# Side-chain replacements in a nanobody against a hotdog fold thioesterase

The surface this nanobody covers is a largely nonpolar patch of helices, bordered by strands and loops, on a hotdog fold thioesterase from Actinomycetota. All structures and outcomes here are computed predictions, and none comes from an assay.

Target: MQEILSSSFGEGVPIVDEVTSDGVTVRYLVNERNARPGGTLSGPTMMMLADTAAWVAIMSRVGPELLAVTTSLTINFLRKPSISDLVAEATLDKLGRKLGVVSVRLYSSDTRDLVATSSVTYARPS

Starting nanobody: QVQLQESGGGLVQAGGSLRLSCAASGSSYSFLLMGWYRQAPGKQRELVAAIFINGIAHYANSVKGRFTISRDNAANTVYLQMNSLKPEDTAVYYCNVHSRVSFAGGDNYWGQGTQVTVSS

Predicted complex (target, then binder):
Amino acid sequence: MQEILSSSFGEGVPIVDEVTSDGVTVRYLVNERNARPGGTLSGPTMMMLADTAAWVAIMSRVGPELLAVTTSLTINFLRKPSISDLVAEATLDKLGRKLGVVSVRLYSSDTRDLVATSSVTYARPS
Amino acid sequence: QVQLQESGGGLVQAGGSLRLSCAASGSSYSFLLMGWYRQAPGKQRELVAAIFINGIAHYANSVKGRFTISRDNAANTVYLQMNSLKPEDTAVYYCNVHSRVSFAGGDNYWGQGTQVTVSS
């Protein structure tokens, strides 16, 4: 675990905290590369985490689908995240034959502030 | 640069067992998803089993109850225990890992493959 945390900061790999039948919690750890002044946890980082959380939520239900792709990601930035781990809570809204739709809520771990919300749609392979 | 080394393949009689290993090197991080695919001559590559970093696993219907996937996150290694092997399990087995999700595709990596041959 400690090795993973130290290594993952450099690559921006999120940690999967929990997977349930209807959702997933993913955590993105703050490190020196993403905790810059004025650029703490940027919009692109929050979008990547939302996309990753949605991917995990879908793949945990149906297994890996190598050709599945995100077709839509909408995000609302609500507050500036604090310099702390970013937590994404994903809820699987729909898992159909062709589409998976996931709602994601992002929080700063230290303040518990809701910093963004997102809707992510995945196209599933035929 | 990520490199995957599979091992544990070989020739075995039907009903026998093999344990495949795949160690990832050249990475400073663990992978969100690790797994095994297989390809028999003249057939498409198919999923055998995959396991998330937190231990949740998925199996192809054809191997459920016979194969067990596991991983050692500290060693960046994924394993496939294959029991009750059948001639139909004969294939090249490929290790696959995903580091993170991508919009246009994935950061995923493939091993070179290891041959598993099950004789009757």
């Amino acid at each position: 675990m400690q090795e993973i945390l130290s290594s993952s900061f450099g690559e921006g790999v999120p940690i999967v905290d929990e997977v349930t039948s209807d959702g997933v919690t993913v955590r993105y750890l703050v490190n020196e590369r993403n905790a810059r002044p004025g650029g703490t946890l940027s919009g692109p980082t929050m979008m990547m985490l939302a996309d990753t959380a949605a991917w995990v939520a879908i793949m945990s239900r149906v297994g890996p689908e190598l050709l599945a792709v995100t077709t839509s990601l909408t995000i609302n930035f609500l507050r500036k995240p604090s310099i702390s781990d970013l937590v994404a809570e994903a809820t699987l809204d729909k898992l159909g034959r062709k589409l998976g739709v996931v709602s994601v809520r992002l929080y700063s771990s230290d303040t518990r502030d809701l910093v963004a919300t997102s809707s992510v749609t995945y196209a599933r392979p035929s | 640069q990520v490199q995957l080394q599979e091992s544990g393949g070989g020739l075995v009689q039907a009903g026998g067992s093999l344990r495949l290993s795949c160690a990832a090197s050249g990475s400073s991080y663990s992978f969100l998803l690790m797994g095994w695919y297989r390809q028999a001559p003249g057939k498409q590559r198919e999923l055998v089993a995959a396991i998330f970093i937190n231990g949740i696993a998925h199996y192809a219907n054809s191997v459920k109850g016979r194969f067990t996937i596991s991983r050692d996150n500290a060693a960046n290694t994924v394993y496939l225990q294959m029991n009750s092997l059948k001639p139909e399990d004969t294939a090249v087995y490929y290790c696959n890992v995903h580091s993170r999700v991508s919009f246009a595709g994935g950061d995923n990596y493939w091993g070179q493959g290891t041959q598993v041959t099950v004789s009757s």

Numbering is sequential along each chain and follows no antibody scheme. Replaced residues always belong to the binder, and the residues they touch to the target. Each round modifies the best design so far and is compared with it; replacements carry forward only when they improve on it.

## 1. Positions 29 and 98

In p.Tyr29Ser/p.His98Asn, the outgoing CDR1 tyrosine rests on target Ser7 and the CDR3 histidine on Trp55. The ranking is essentially unchanged. Ser29 only grazes Gly12 and Val13, while Asn98 still meets Trp55, suggesting that neither ring is essential here.

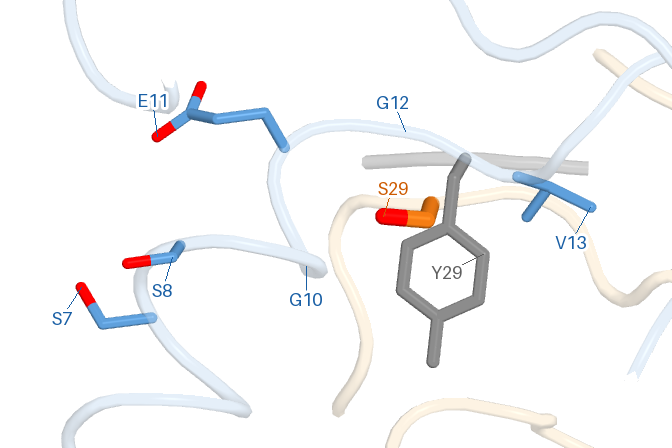
p.Tyr29Ser near target Ser7, Gly12 and Val13, with the old side chain gray, the new one orange and target residues blue. Each close-up shows one of several predicted models, with close polar atoms joined by dashes; the text goes by what most predictions agree on, which may be fewer bonds.

## 2. Position 32

The replacement p.Leu32Ile alters a CDR1 leucine lying against target Trp55. The design ranks about level. Isoleucine keeps Trp55 and also reaches Pro14 and Val16, so either aliphatic shape seems to fit.

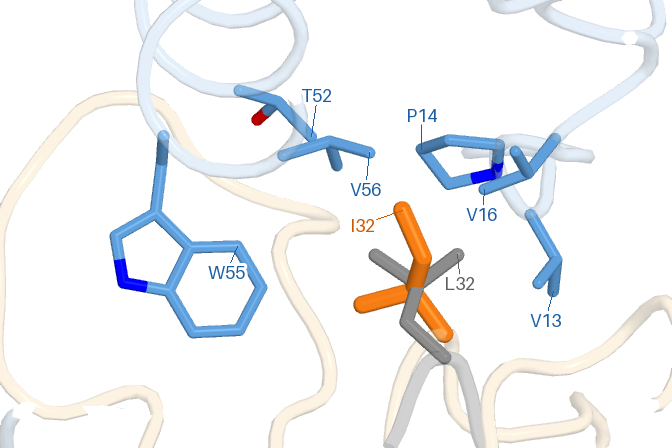
p.Leu32Ile beside target Pro14, Val16 and Trp55.

## 3. Positions 30 and 32

With p.Ser30Thr/p.Leu32Ser, the binder exchanges a serine brushing target Ser8 and Val13 and the leucine on Trp55. It ranks worse. No reliable pose emerges; lost nonpolar cover for Trp55 is a plausible cause, though neither replacement is isolated.

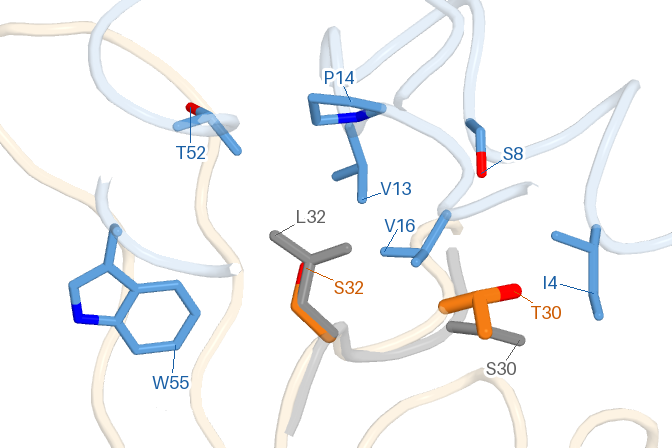
p.Ser30Thr/p.Leu32Ser overlaid on the earlier pose, near target Ser8, Val13 and Trp55.

## 4. Position 99

CDR3 Ser99, which has no lasting target contact, undergoes p.Ser99Asp. The modelled interaction gets weaker. The binder's placement becomes uncertain, and the contacts offer no explanation.

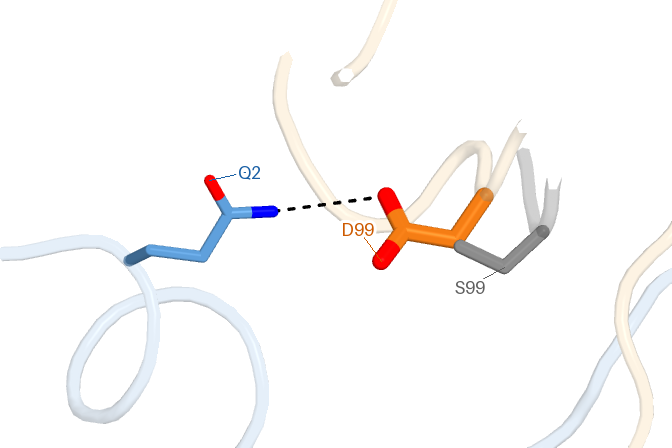
p.Ser99Asp with target Gln2.

## 5. Position 100

Next, p.Arg100Asp reverses the charge of a CDR3 residue with no consistent partner. The design ranks far worse and cannot be placed with confidence. Perhaps negative charge is unwelcome near the target's acidic residues, such as Asp51.

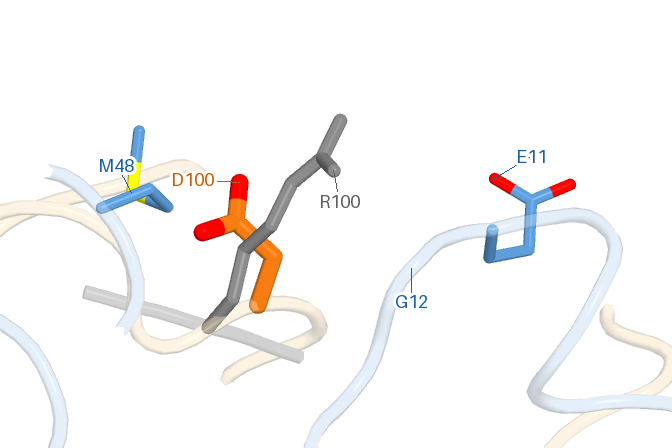
p.Arg100Asp overlaid on the earlier pose, near target Glu11, Gly12 and Met48.

## 6. Position 50

The replacement p.Ala50Pro concerns a CDR2 alanine sitting against target Pro64. The variant ranks worse, with no dependable pose. Proline restricts the backbone and lacks an amide hydrogen, which may disturb the binder's strand here.

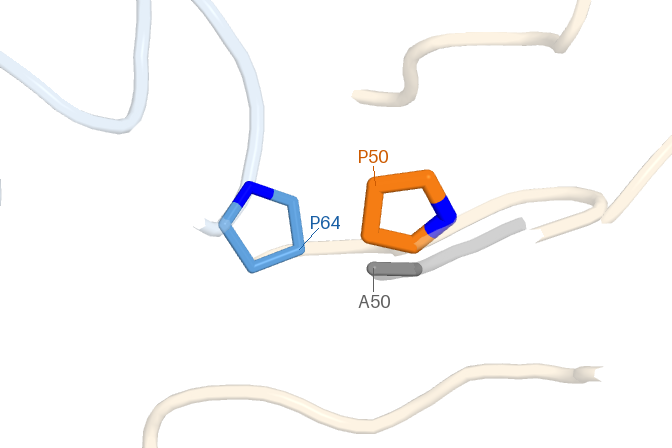
p.Ala50Pro beside target Pro64.

## 7. Position 52

In p.Phe52Ser, CDR2 gives up a ring that covers target Met59 and Ser60. The modelled interaction gets much weaker, and the pose is unresolved. Serine is probably too small and polar to cover the methionine.

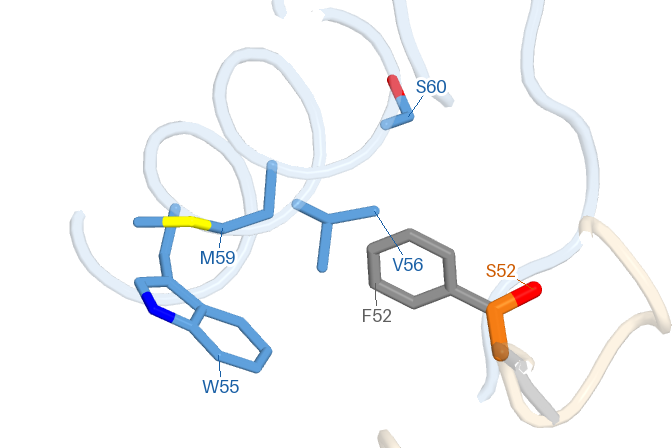
p.Phe52Ser overlaid on the earlier pose, near target Trp55, Met59 and Ser60.

## 8. Position 99

The replacement p.Ser99Gln lengthens the serine that lacks a steady partner. The design ranks better and is carried forward. Gln99 makes no steady contact either, but binder Phe52 gains Trp55 and binder Arg100 hydrogen-bonds to Thr52. The benefit may be indirect, through the shape of CDR3.

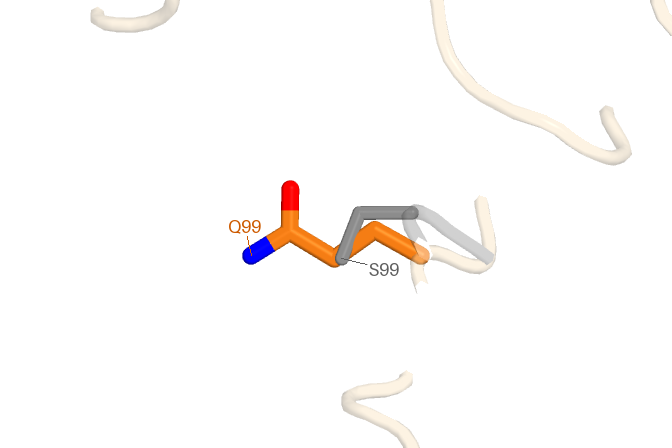
p.Ser99Gln, with no target residue close enough to draw.

## 9. Positions 30, 32 and 104

Three replacements come together in p.Ser30Thr/p.Leu32Ile/p.Ala104Gly. Beforehand, Ser30 skims target Val13, Leu32 touches Trp55 and Val56, and the Ala104 backbone hydrogen-bonds to Asp51. The modelled interaction gets stronger, and all three are kept.

Thr30 and Gly104 preserve the old contacts, Ile32 trades Val56 for Val16, and binder Tyr29 gains Glu11. Credit cannot be assigned, particularly as isoleucine alone was neutral in round 2.

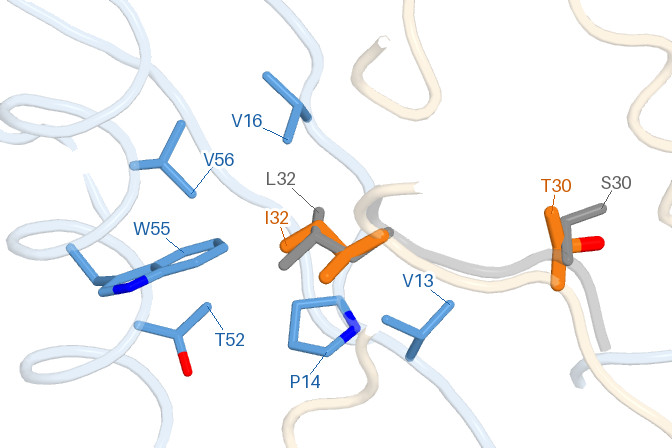
p.Ser30Thr/p.Leu32Ile near target Val13, Val16, Trp55 and Val56.

## 10. Position 103

CDR3 Phe103 lies across target Met47, Asp51 and Leu73 before p.Phe103Asn. This variant ranks worse. Asparagine holds none of those contacts, and binder Arg100 loses a hydrogen bond to Tyr122. A small amide seems poorly matched to this mostly nonpolar spot.

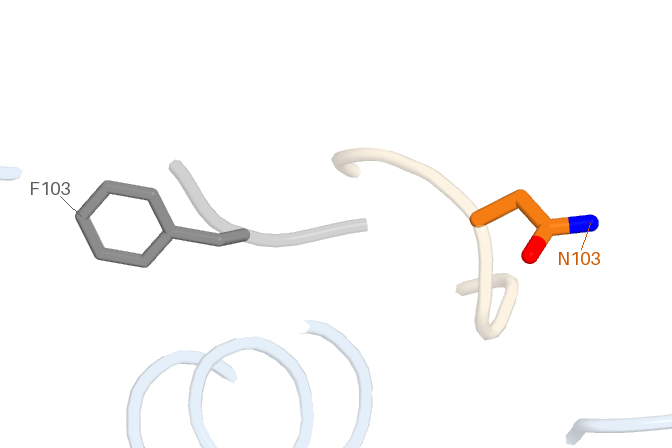
p.Phe103Asn, with the old binder overlaid on the new pose and no target residue within drawing distance.

## 11. Position 103

The same phenylalanine, on target Met47, Asp51 and Leu73, undergoes p.Phe103Asp. The design ranks far worse. Asp103 finds no stable partner and the binder shifts, losing the Tyr29, Phe52 and Arg100 contacts with target Glu11, Trp55 and Thr52, respectively. Repulsion from Asp51 probably compounds the lost packing.

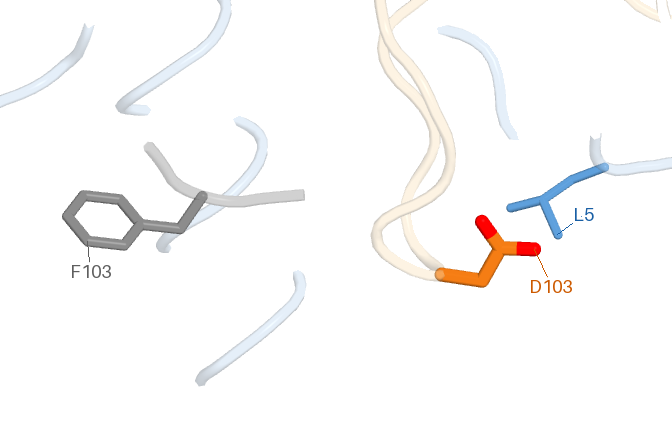
p.Phe103Asp near target Leu5, with the old binder overlaid on the new pose.

## 12. Position 52

The replacement p.Phe52Leu removes a ring now touching target Trp55, Val56, Met59 and Ser60. The result ranks better and becomes the best design so far.

Leu52 touches only Met59, which binder Leu33 now also reaches. Binder His58 releases Ser60, and binder Arg100 loses its hydrogen bond to Thr52. Given the earlier serine result, nonpolar fit around Met59 seems to matter more than breadth of contact.

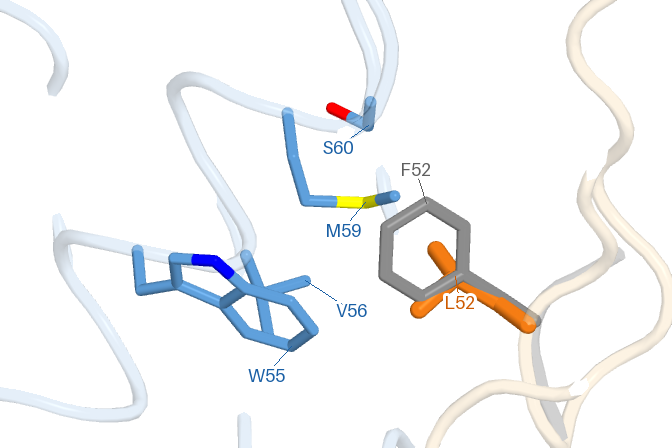
p.Phe52Leu beside target Trp55, Val56, Met59 and Ser60.

## 13. Positions 32, 53 and 102

In p.Ile32Leu/p.Ile53Val/p.Ser102Gln, both isoleucines start against target Val16, Ile32 also meets Trp55, and Ser102 grazes Met48. The modelled interaction gets weaker. Leu32 keeps only Trp55, Val53 merely brushes Pro14, and Gln102 skims Met48 and Asp51. Uncovering Val16 may outweigh the contacts gained elsewhere, although the three effects are inseparable.

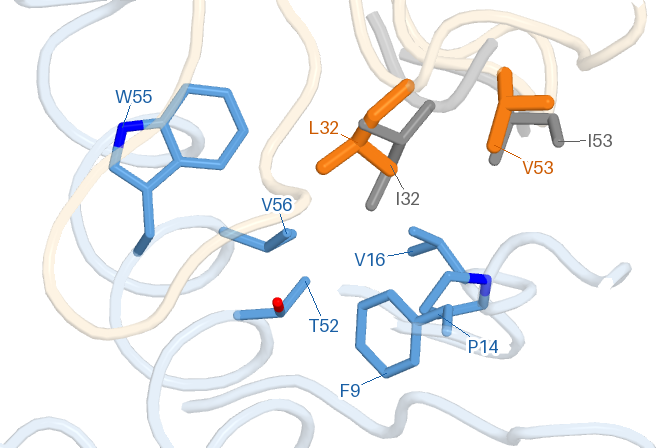
p.Ile32Leu/p.Ile53Val near target Pro14, Val16 and Trp55.

## 14. Positions 52 and 100

Before p.Leu52Ile/p.Arg100Lys, Leu52 touches target Met59, while Arg100 forms a salt bridge with Asp51 and lies against Thr52 and Trp55. The pair ranks far worse. Ile52 retains Met59, and Lys100 retains the salt bridge but leaves Thr52 and Trp55. Arginine's flat guanidinium may offer packing that lysine cannot, though branching at 52 could also contribute.

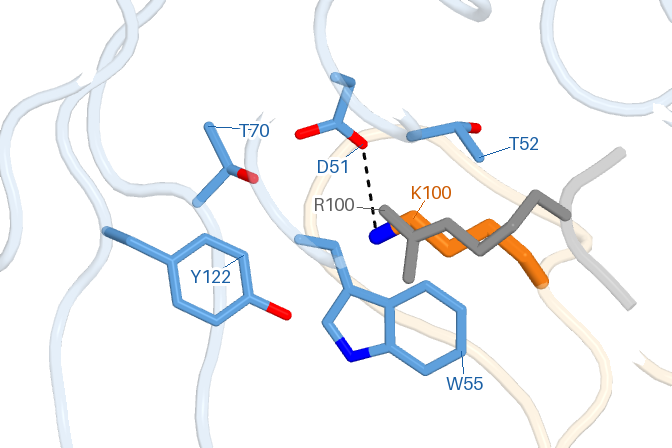
p.Arg100Lys beside target Asp51, Thr52 and Trp55.

## 15. Positions 54 and 103

The pair p.Asn54Val/p.Phe103Ile replaces an asparagine on target Val16 and the ring on Met47, Asp51 and Leu73. The modelled interaction gets stronger, and both are retained. Val54 stays on Val16, Ile103 settles against Met47 and Met48, and binder Gln99 reaches Val13. Both new side chains have nonpolar partners, so either could account for the gain.

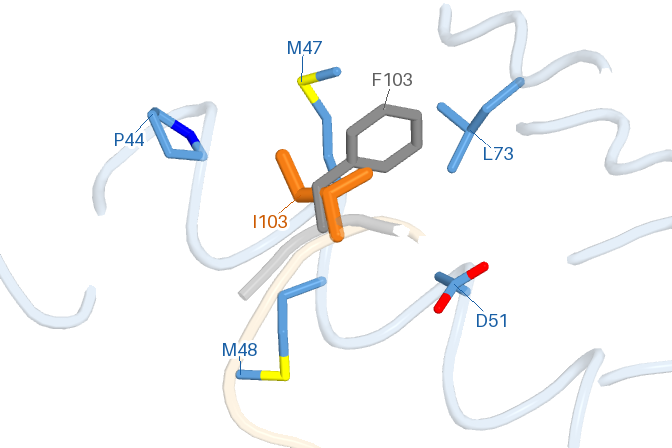
p.Phe103Ile among target Met47, Met48, Asp51 and Leu73.

## 16. Positions 53, 58 and 100

The set p.Ile53Val/p.His58Met/p.Arg100Leu alters Ile53 on target Val16, His58 on Val62 and Gly63, and Arg100 on Asp51, Thr52 and Trp55. It ranks far worse and yields no trustworthy pose. Leucine cannot form the salt bridge, a likely cost, but the other replacements may share responsibility.

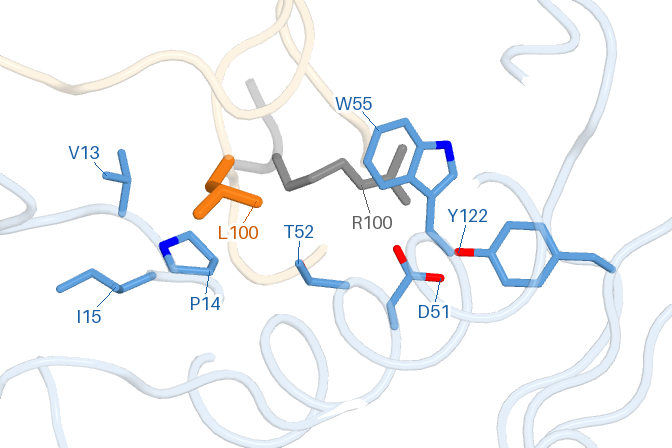
p.Arg100Leu overlaid on the earlier pose, near target Asp51, Thr52 and Trp55.

## 17. Positions 98 and 102

With p.His98Leu/p.Ser102Phe, CDR3 exchanges the histidine on target Trp55 and a serine in glancing contact with Met48 and Asp51. The modelled interaction gets much weaker. Leu98 keeps Trp55 and Phe102 meets Leu5, but the pose shifts, separating binder Tyr29, Ile32 and Leu33 from Val13, Val16 and Met59, respectively. The added bulk may displace the binder.

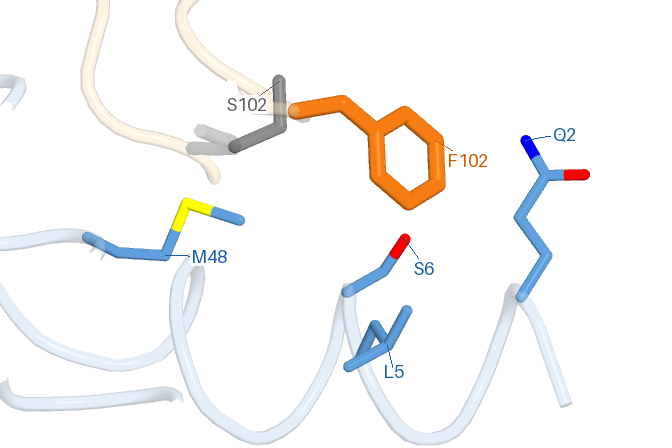
p.Ser102Phe near target Leu5 and Met48.

## 18. Positions 29 and 33

In p.Tyr29Glu/p.Leu33Tyr, the old tyrosine rests on target Val13 and the leucine on Trp55, Met59 and Pro64. The design ranks far worse. Both positions keep their partners, and Tyr33 adds a hydrogen bond to the Met59 backbone. However, binder Ile32, Leu52 and Gln99 lose Val16, Met59 and Val13, respectively. Crowding by the ring, the new charge, or both may be responsible.

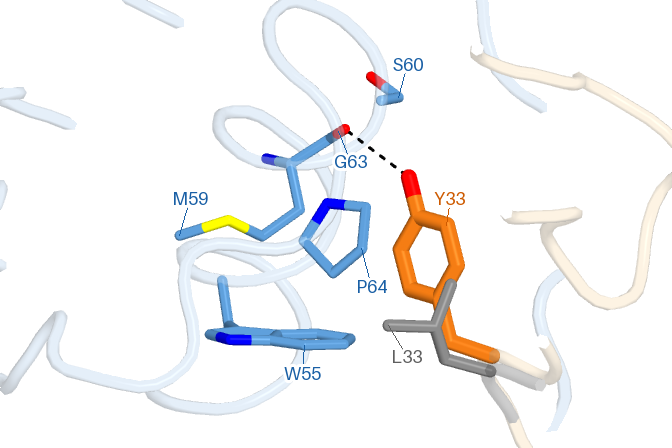
p.Leu33Tyr beside target Trp55, Met59 and Pro64.

## What the target wants from a binder

The best design overall comes from round 15 and carries p.Ser30Thr/p.Leu32Ile/p.Phe52Leu/p.Asn54Val/p.Ser99Gln/p.Phe103Ile/p.Ala104Gly. It ranks far better than the start, with a confidently predicted interface.

Final nanobody: QVQLQESGGGLVQAGGSLRLSCAASGSSYTFILMGWYRQAPGKQRELVAAILIVGIAHYANSVKGRFTISRDNAANTVYLQMNSLKPEDTAVYYCNVHQRVSIGGGDNYWGQGTQVTVSS

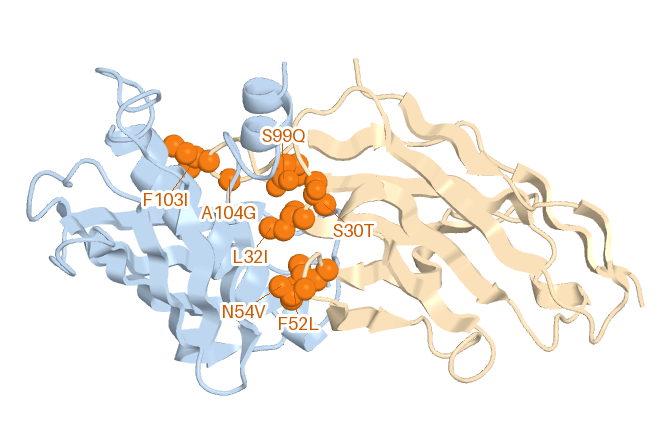
The final complex, with the target pale blue, the binder pale orange and side chains that differ from the start as orange spheres.

The predictions favor medium-sized aliphatic side chains over the target's nonpolar surface. Binder Ile32, Ile53 and Val54 cover Val16, Leu33 and Leu52 share Met59, and Ile103 meets Met47 and Met48. Target Trp55 is surrounded by binder Ile32, Leu33, His98 and Arg100. At the edge, binder Leu47 and Ala50 rest on Pro64, while framework Tyr37 and Trp110, never varied, cover Leu66.

The main polar anchor is target Asp51, which takes a salt bridge from binder Arg100 and a backbone hydrogen bond from Gly104. The predictions favor keeping that arginine, with glutamine beside it at 99.

They disfavor aspartate at binder positions 99, 100 and 103, serine at 52, asparagine at 103 and proline at 50. Less certainly, because these came with other replacements, they also argue against serine at 32, shortening Ile53, and aromatic bulk at 33 or 102.